A tryptophan, the only one in its neighbourhood, marks a patch of helices, strands and loops on VPS25, a subunit of the ESCRT-II complex from Paramecium. Around it, leucines and other nonpolar residues mingle with lysines and acidic side chains. This patch is the target for a nanobody of 125 residues, which we alter one mutant at a time, comparing each with the running best. All structures and effects on binding described here come from computation, and none has been measured.

The target sequence is: MQDAQDKLELHSKLLKYPPFYTLQDHKETRKKQITQWSEIVHLYFQSHKILESSISEILNFPIFQDSSSGIIKRLDSSEIKEILNQMAQLGSIEWKNDQNFAVNLVSPFELADAIYAWAKEKKLIGYTETLRGITEGSQTDESKKFYNLPQEQILKACLILEETGRCQVYEFDGLYSIKFI

The starting nanobody is: DVQLVESGGGLVQPGGSLRLSCAASGRTFSILVMGWFRQAPGKEREFVVAISILGKTDDAVSLEGRFTISRDNAKNTVYLQINSLRPEDTAVYYCASGRRPKPGELRSESGPDYWGQGTLVTVSS

Computed backbone of the complex, before any changes:
């Protein structure tokens, strides 16, 4: 997560550019702006370790209320929702309702790749792990992106691995086992 | 636990179209295989279509592609678009989901772990 603060700084010129705070009507320009905002907001969540938020809370983030420049230009709630919907499609947030969402500090695809790389590193291919074994077992440590994350996030990552042929997920009475392939 | 609530049923004419919705409650929606079943009067509940977490679909061949499933993970909602409606499509339509991770496991009535209450679709005349 220290990398998130460094990566967010790479966007500092955009955050000081007032026209960036107005989503344009031109289709391709708007798509590019939403993509850039999605990355910036994800980095902001990562750098501040925000695990849940809301539309109303985001509107009050410092990155949307830059008063230091003397120009207060911010996205409205409709524009914020467009950005958040893009983030939900990428898997970096999950809507709880129309206003509130959980934040995945590491996207499900990033988690899937990290878990599989770890499984190869620890020679776990052909063996079975539990969700808890992945997040806090003896083969994992604080340096792993999946360390101590909620098991629901890990399950989603493992289901993504299964749909791409890299593991098999087994369920028995609400408990999940992951066999790496 | 997952709660499923269907809506969008109603009376339609042959050849028409209808879109059913199924709202799911719970933070597990994004990891569920979601599907639709239907039960015509006097018949057993039958599989219509299912969709995986990555959007891969599995549909009943006998329905000739007239039934399209989609999911919106941001809204915890799955949809069923029904086109070219026929009188034999008259049924109660049920949303279903399973904790079993493979979409083929929803094909039987015993496959789903969770069921909605159903929404009635009537195709007149």

Residues are numbered sequentially along each chain, without an antibody numbering scheme.

We begin with I53->P in the nanobody's CDR2. The starting design cannot be placed reliably on the target, so I53 has no known partners. The change is predicted to be highly advantageous. The nanobody now settles into a defined position, with P53 resting against L159 on a target helix. Proline offers a compact nonpolar ring and restricts the backbone, so it may both suit the leucine and hold CDR2 in a useful shape. This mutant becomes the running best.

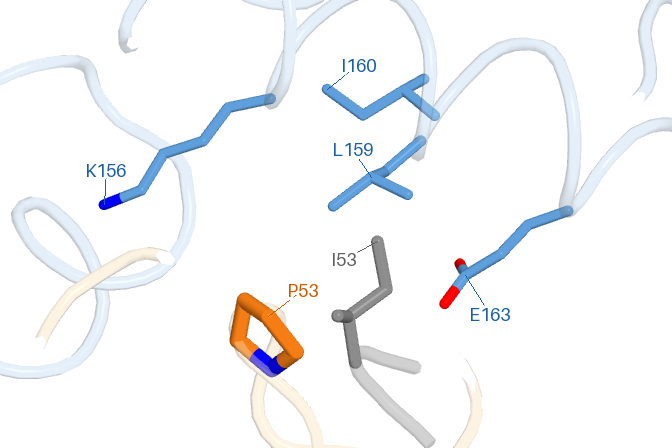
I53->P beside target K156, L159, I160 and E163, with the old side chain in gray, the new one in orange and target residues in blue. Each close-up shows one of several predicted models, with close polar atoms joined by dashes; the text counts only contacts that most of the models share.

Next door in CDR2 is L54->K. The leucine nestles among target L90, L159, I160 and E163, a largely nonpolar group that spans two helical segments. Lysine is expected to hurt binding badly, and the mutant has no dependable placement on the target. Although E163 offers an opposite charge, the likely cost of pushing an ammonium group among nonpolar side chains outweighs that attraction. L54 stays.

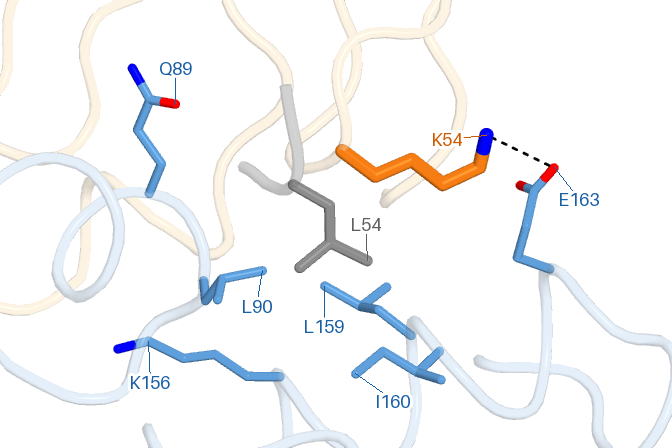
L54->K with target L90, L159, I160 and E163 among the surrounding residues.

In CDR3, R99->L replaces an arginine that lies against target E171, forms a salt bridge with it, and makes a backbone hydrogen bond to target Y176. The change is predicted to be damaging. L99 preserves both the packing and the backbone bond, but it cannot pair with the glutamate's charge. The missing salt bridge is therefore the probable cause, and R99 is retained.

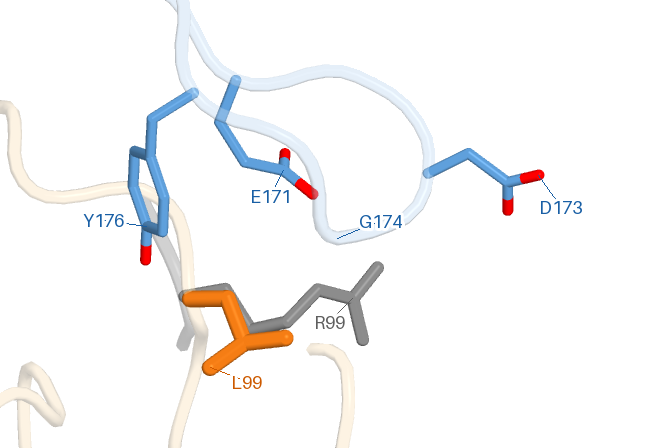
R99->L near target E171, D173, G174 and Y176.

The mutant L54->R exchanges the CDR2 leucine, with its contacts to target L90, L159, I160 and E163, for a longer side chain with a flat, charged tip. A large loss of binding is predicted, and the model no longer finds a convincing arrangement of the two proteins. Like lysine, arginine presumably brings a group that prefers water into surroundings that prefer hydrocarbon. The running best is unchanged.

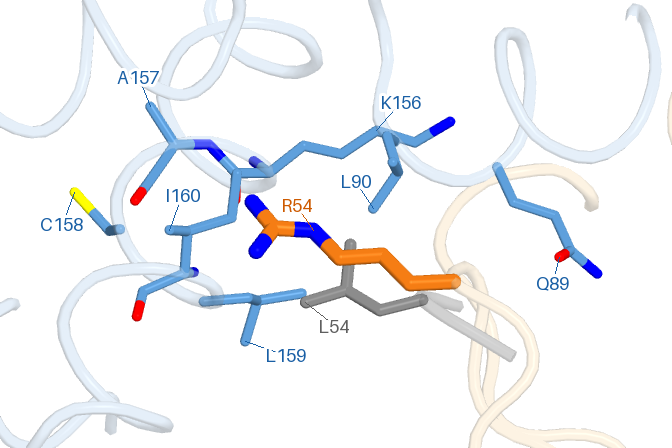
L54->R overlaid on the earlier design's pose, near target L90, K156, L159 and I160.

Two CDR2 changes come together in P53->L and G55->L. P53 leans on target L159, while G55 only grazes target Q89. The pair is predicted to be severely damaging, leaving the nanobody without a settled position. Proline and glycine both have unusual backbone preferences, and replacing them may reshape the turn that presents L54. The effect cannot be assigned to either change alone, and neither is kept.

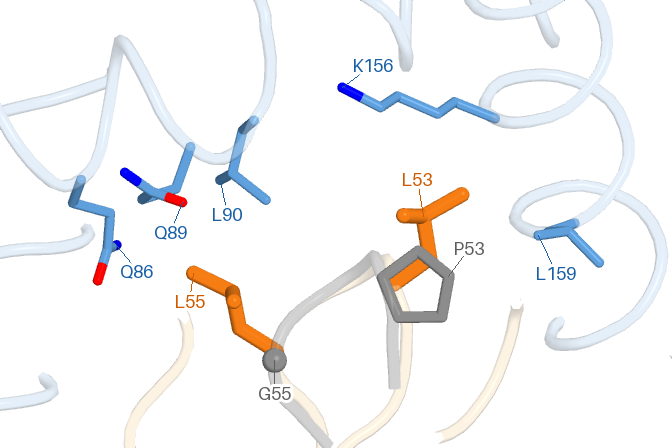
P53->L and G55->L with target Q86, Q89, L90, K156 and L159.

With L54->D, a short acidic side chain takes the place of the leucine lodged against target L90, L159, I160 and E163. We expect this to hurt a great deal. No reliable complex emerges. Aspartate probably gives up much of the nonpolar contact while bringing a negative charge near E163, so the leucine remains.

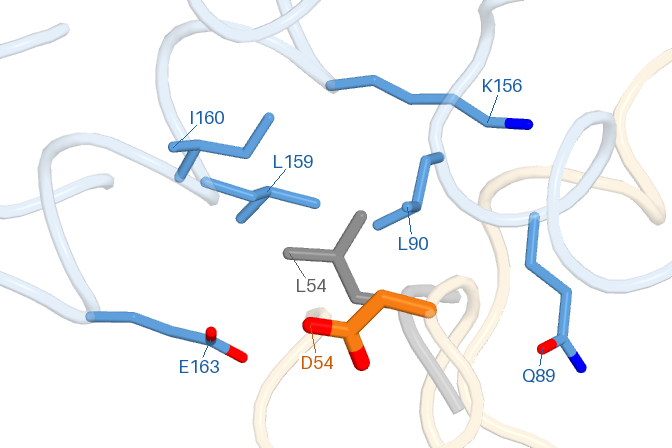
L54->D superimposed on the earlier design's pose, among target L90, L159, I160 and E163.

L54->E presents the same charge, on a side chain one carbon longer, to the leucine's partners L90, L159, I160 and E163. The prediction is that it is very damaging, and the nanobody's placement again becomes uncertain. Since both signs of charge fare poorly at different lengths, the simplest inference is that this position needs a nonpolar side chain. The running best keeps L54.

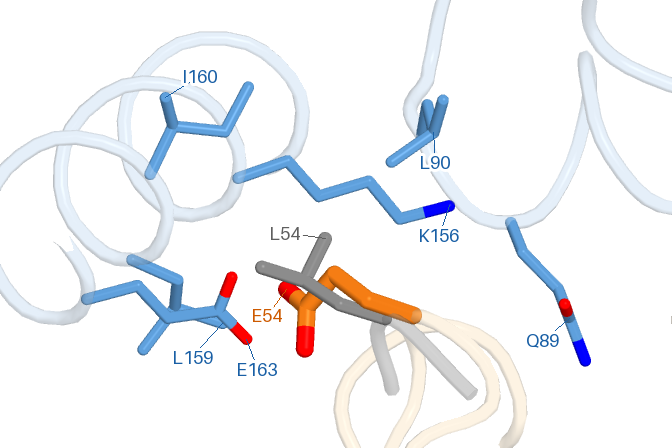
L54->E shown in the earlier design's pose, with target Q89, L90, L159, I160 and E163.

The change G55->D adds a side chain to the CDR2 glycine that brushes target Q89. It is expected to hurt substantially. D55 finds no lasting partner, and contacts shift elsewhere. Nanobody K56 gains a salt bridge to target E163, while nanobody R100 gains one to E162 and a hydrogen bond to the backbone of V169. Meanwhile, L54 loses target L90, and the framework residues D72 and A74 lose, respectively, a salt bridge to target K81 and packing against target D98.

The new polar contacts evidently do not make up for the losses. The turn may depend on glycine's backbone freedom, which would also fit the result with leucine at this position. G55 is retained.

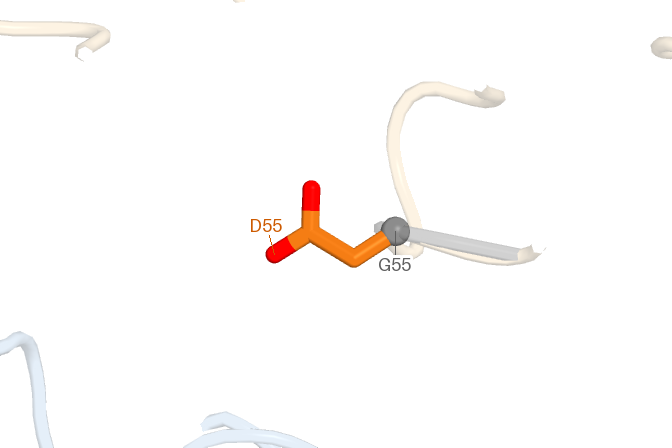
G55->D with the earlier binder laid onto the new pose, where no target residue is near enough to be drawn.

Returning to CDR3, P101->W substitutes the largest side chain for a proline that sits against target L159 and V169. Here the change is predicted to be strongly damaging, and no trustworthy docking remains. Tryptophan can cover nonpolar surface well, but it may be too bulky for the space between this helix and strand, and it lacks proline's hold on the backbone. P101 stays.

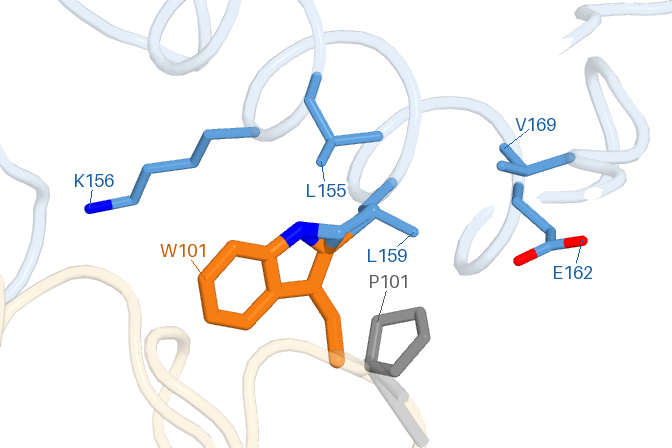
P101->W near target L155, K156, L159, E162 and V169.

P101->G removes that proline's ring, the part that meets target L159 and V169. Binding is expected to be hurt severely. G101 makes only glancing contact with L159, and more distant contacts disappear as well: nanobody L54 with target L90, D72 with target K81, and A74 with target D98. Taken with the tryptophan mutant, this suggests that proline supplies both the appropriate size and a stiffness that helps seat the whole nanobody. The change is discarded.

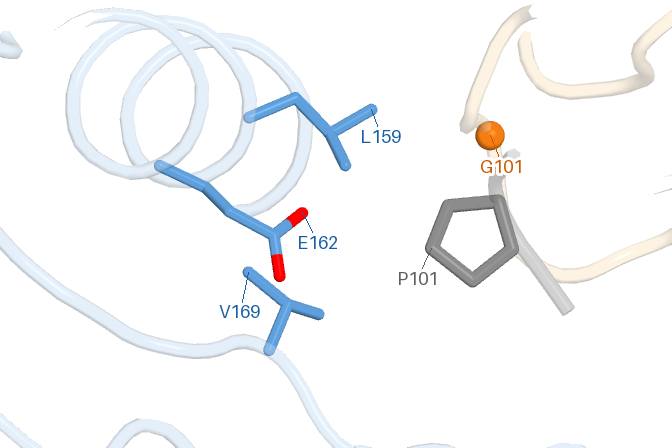
P101->G beside target L159, E162 and V169.

The double mutant R99->N and P101->A alters both the CDR3 arginine that engages target E171 and Y176 and the proline that touches L159 and V169. Together, these changes are predicted to be highly damaging, with no well-defined complex. Asparagine cannot form the salt bridge, and alanine is smaller and less constrained than proline. Both explanations agree with the earlier mutants, though their shares cannot be separated. The running best stands.

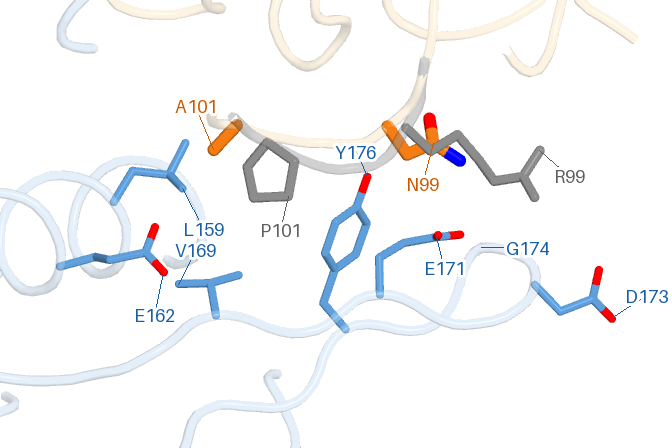
R99->N and P101->A overlaid on the earlier design's pose, with target L159, V169, E171 and Y176.

Another pair combines L54->Q in CDR2 with R100->Y in CDR3. The leucine contacts target L90, L159, I160 and E163, whereas the arginine scarcely reaches target E171. The combination is expected to hurt greatly, and the model cannot position the mutant with confidence. Glutamine is uncharged but still polar, so the result fits a need for hydrocarbon at position 54. The tyrosine may also contribute, since it is not tested alone. Neither change is carried forward.

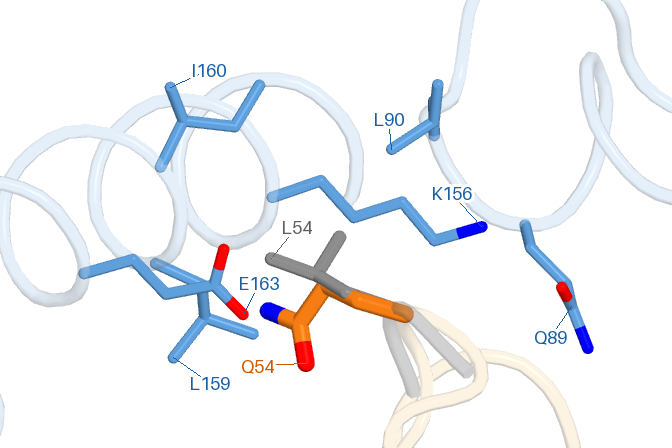
L54->Q placed on the earlier design's pose, near target L90, L159, I160 and E163.

K56->H affects a CDR2 lysine that makes only marginal contact with target E163. This change is predicted to be damaging. H56 forms a hydrogen bond to E163, but the nanobody's L54, D72 and A74 lose their respective contacts with target L90, K81 and D98. The same losses accompany G55->D and P101->G, which suggests that a small shift in seating can cost more than a local hydrogen bond returns. K56 is kept.

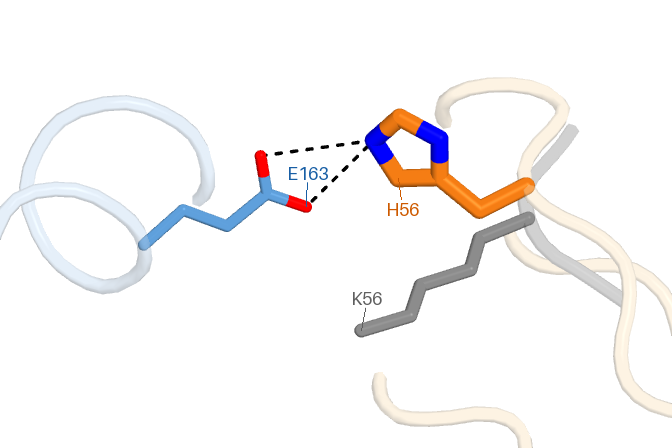
K56->H next to target E163.

Further along CDR3, D113->N turns an acid into an amide at a position with no persistent contact with the target. The change is predicted to be advantageous. N113 also stays clear of the target, so contacts do not explain the gain. An indirect effect on the loop's shape or electrostatics is possible. This mutant, carrying P53 and N113, becomes the running best.

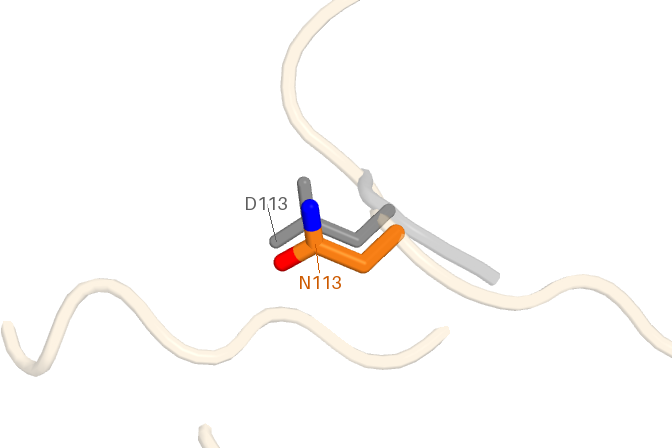
D113->N, with no target residue close enough to appear.

On that background come K102->R and S110->D, both in CDR3. K102 lies against target E162 and forms a salt bridge with it, while S110 has no regular partner on the target. The pair is expected to help. R102 keeps the salt bridge, though not the packing, and adds a hydrogen bond to the backbone of target V169; D110 makes no lasting contact. Arginine's broad guanidinium group can serve several acceptors at once, which offers a plausible reason, but neither change is tested separately. Both are carried forward.

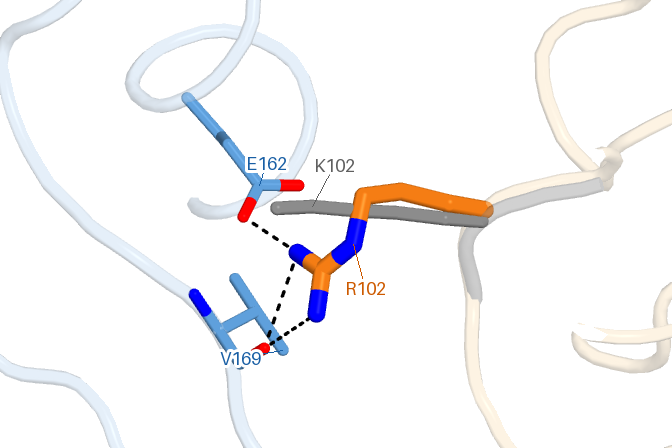
K102->R with target E162 and V169.

This mutant is the best design overall, combining I53->P, K102->R, S110->D and D113->N. It is predicted to bind far better than the starting nanobody, although the modelled interface is only moderately certain.

The final sequence is: DVQLVESGGGLVQPGGSLRLSCAASGRTFSILVMGWFRQAPGKEREFVVAISPLGKTDDAVSLEGRFTISRDNAKNTVYLQINSLRPEDTAVYYCASGRRPRPGELRSEDGPNYWGQGTLVTVSS

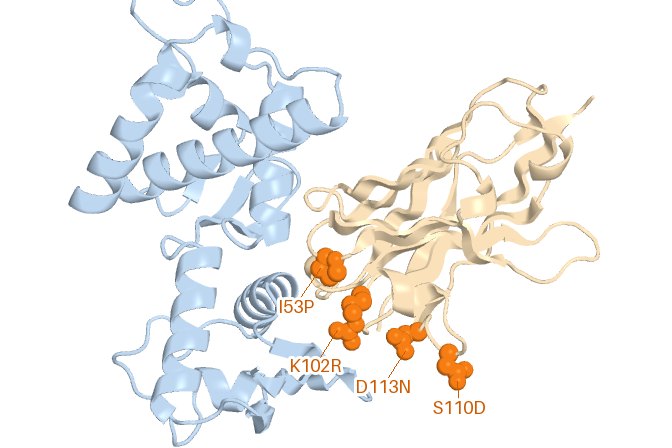
The whole final complex, with the target in pale blue, the nanobody in pale orange and the side chains that differ from the start as orange spheres.

For this target, the predictions favor a nonpolar centre built around its L159. Nanobody P53 and P101 meet that leucine with compact, rigid rings, and P101 also reaches target V169. L54 supplies a hydrocarbon side chain to target L90, L159 and I160, while the neighbouring G55 is best left as glycine.

Around this centre, the favored side chains complement the target's charges: R99 pairs with target E171, and R102 with E162 and the V169 backbone. In CDR1, S30 hydrogen-bonds to target E152, and I31 lies against E152 and L155. The framework takes part too, with D72 engaging target K81 and N85, A74 touching W95 and D98, and K75 resting on D98 despite the nearby like charge of K81. These CDR1 and framework positions are untested, so their individual importance is unknown.

The predictions argue against charged or polar residues at nanobody position 54, against either great bulk or glycine at 101, and against removing the positive charge at 99. They also disfavor gaining a peripheral polar contact at the expense of the nanobody's hold on target L90, K81 and D98.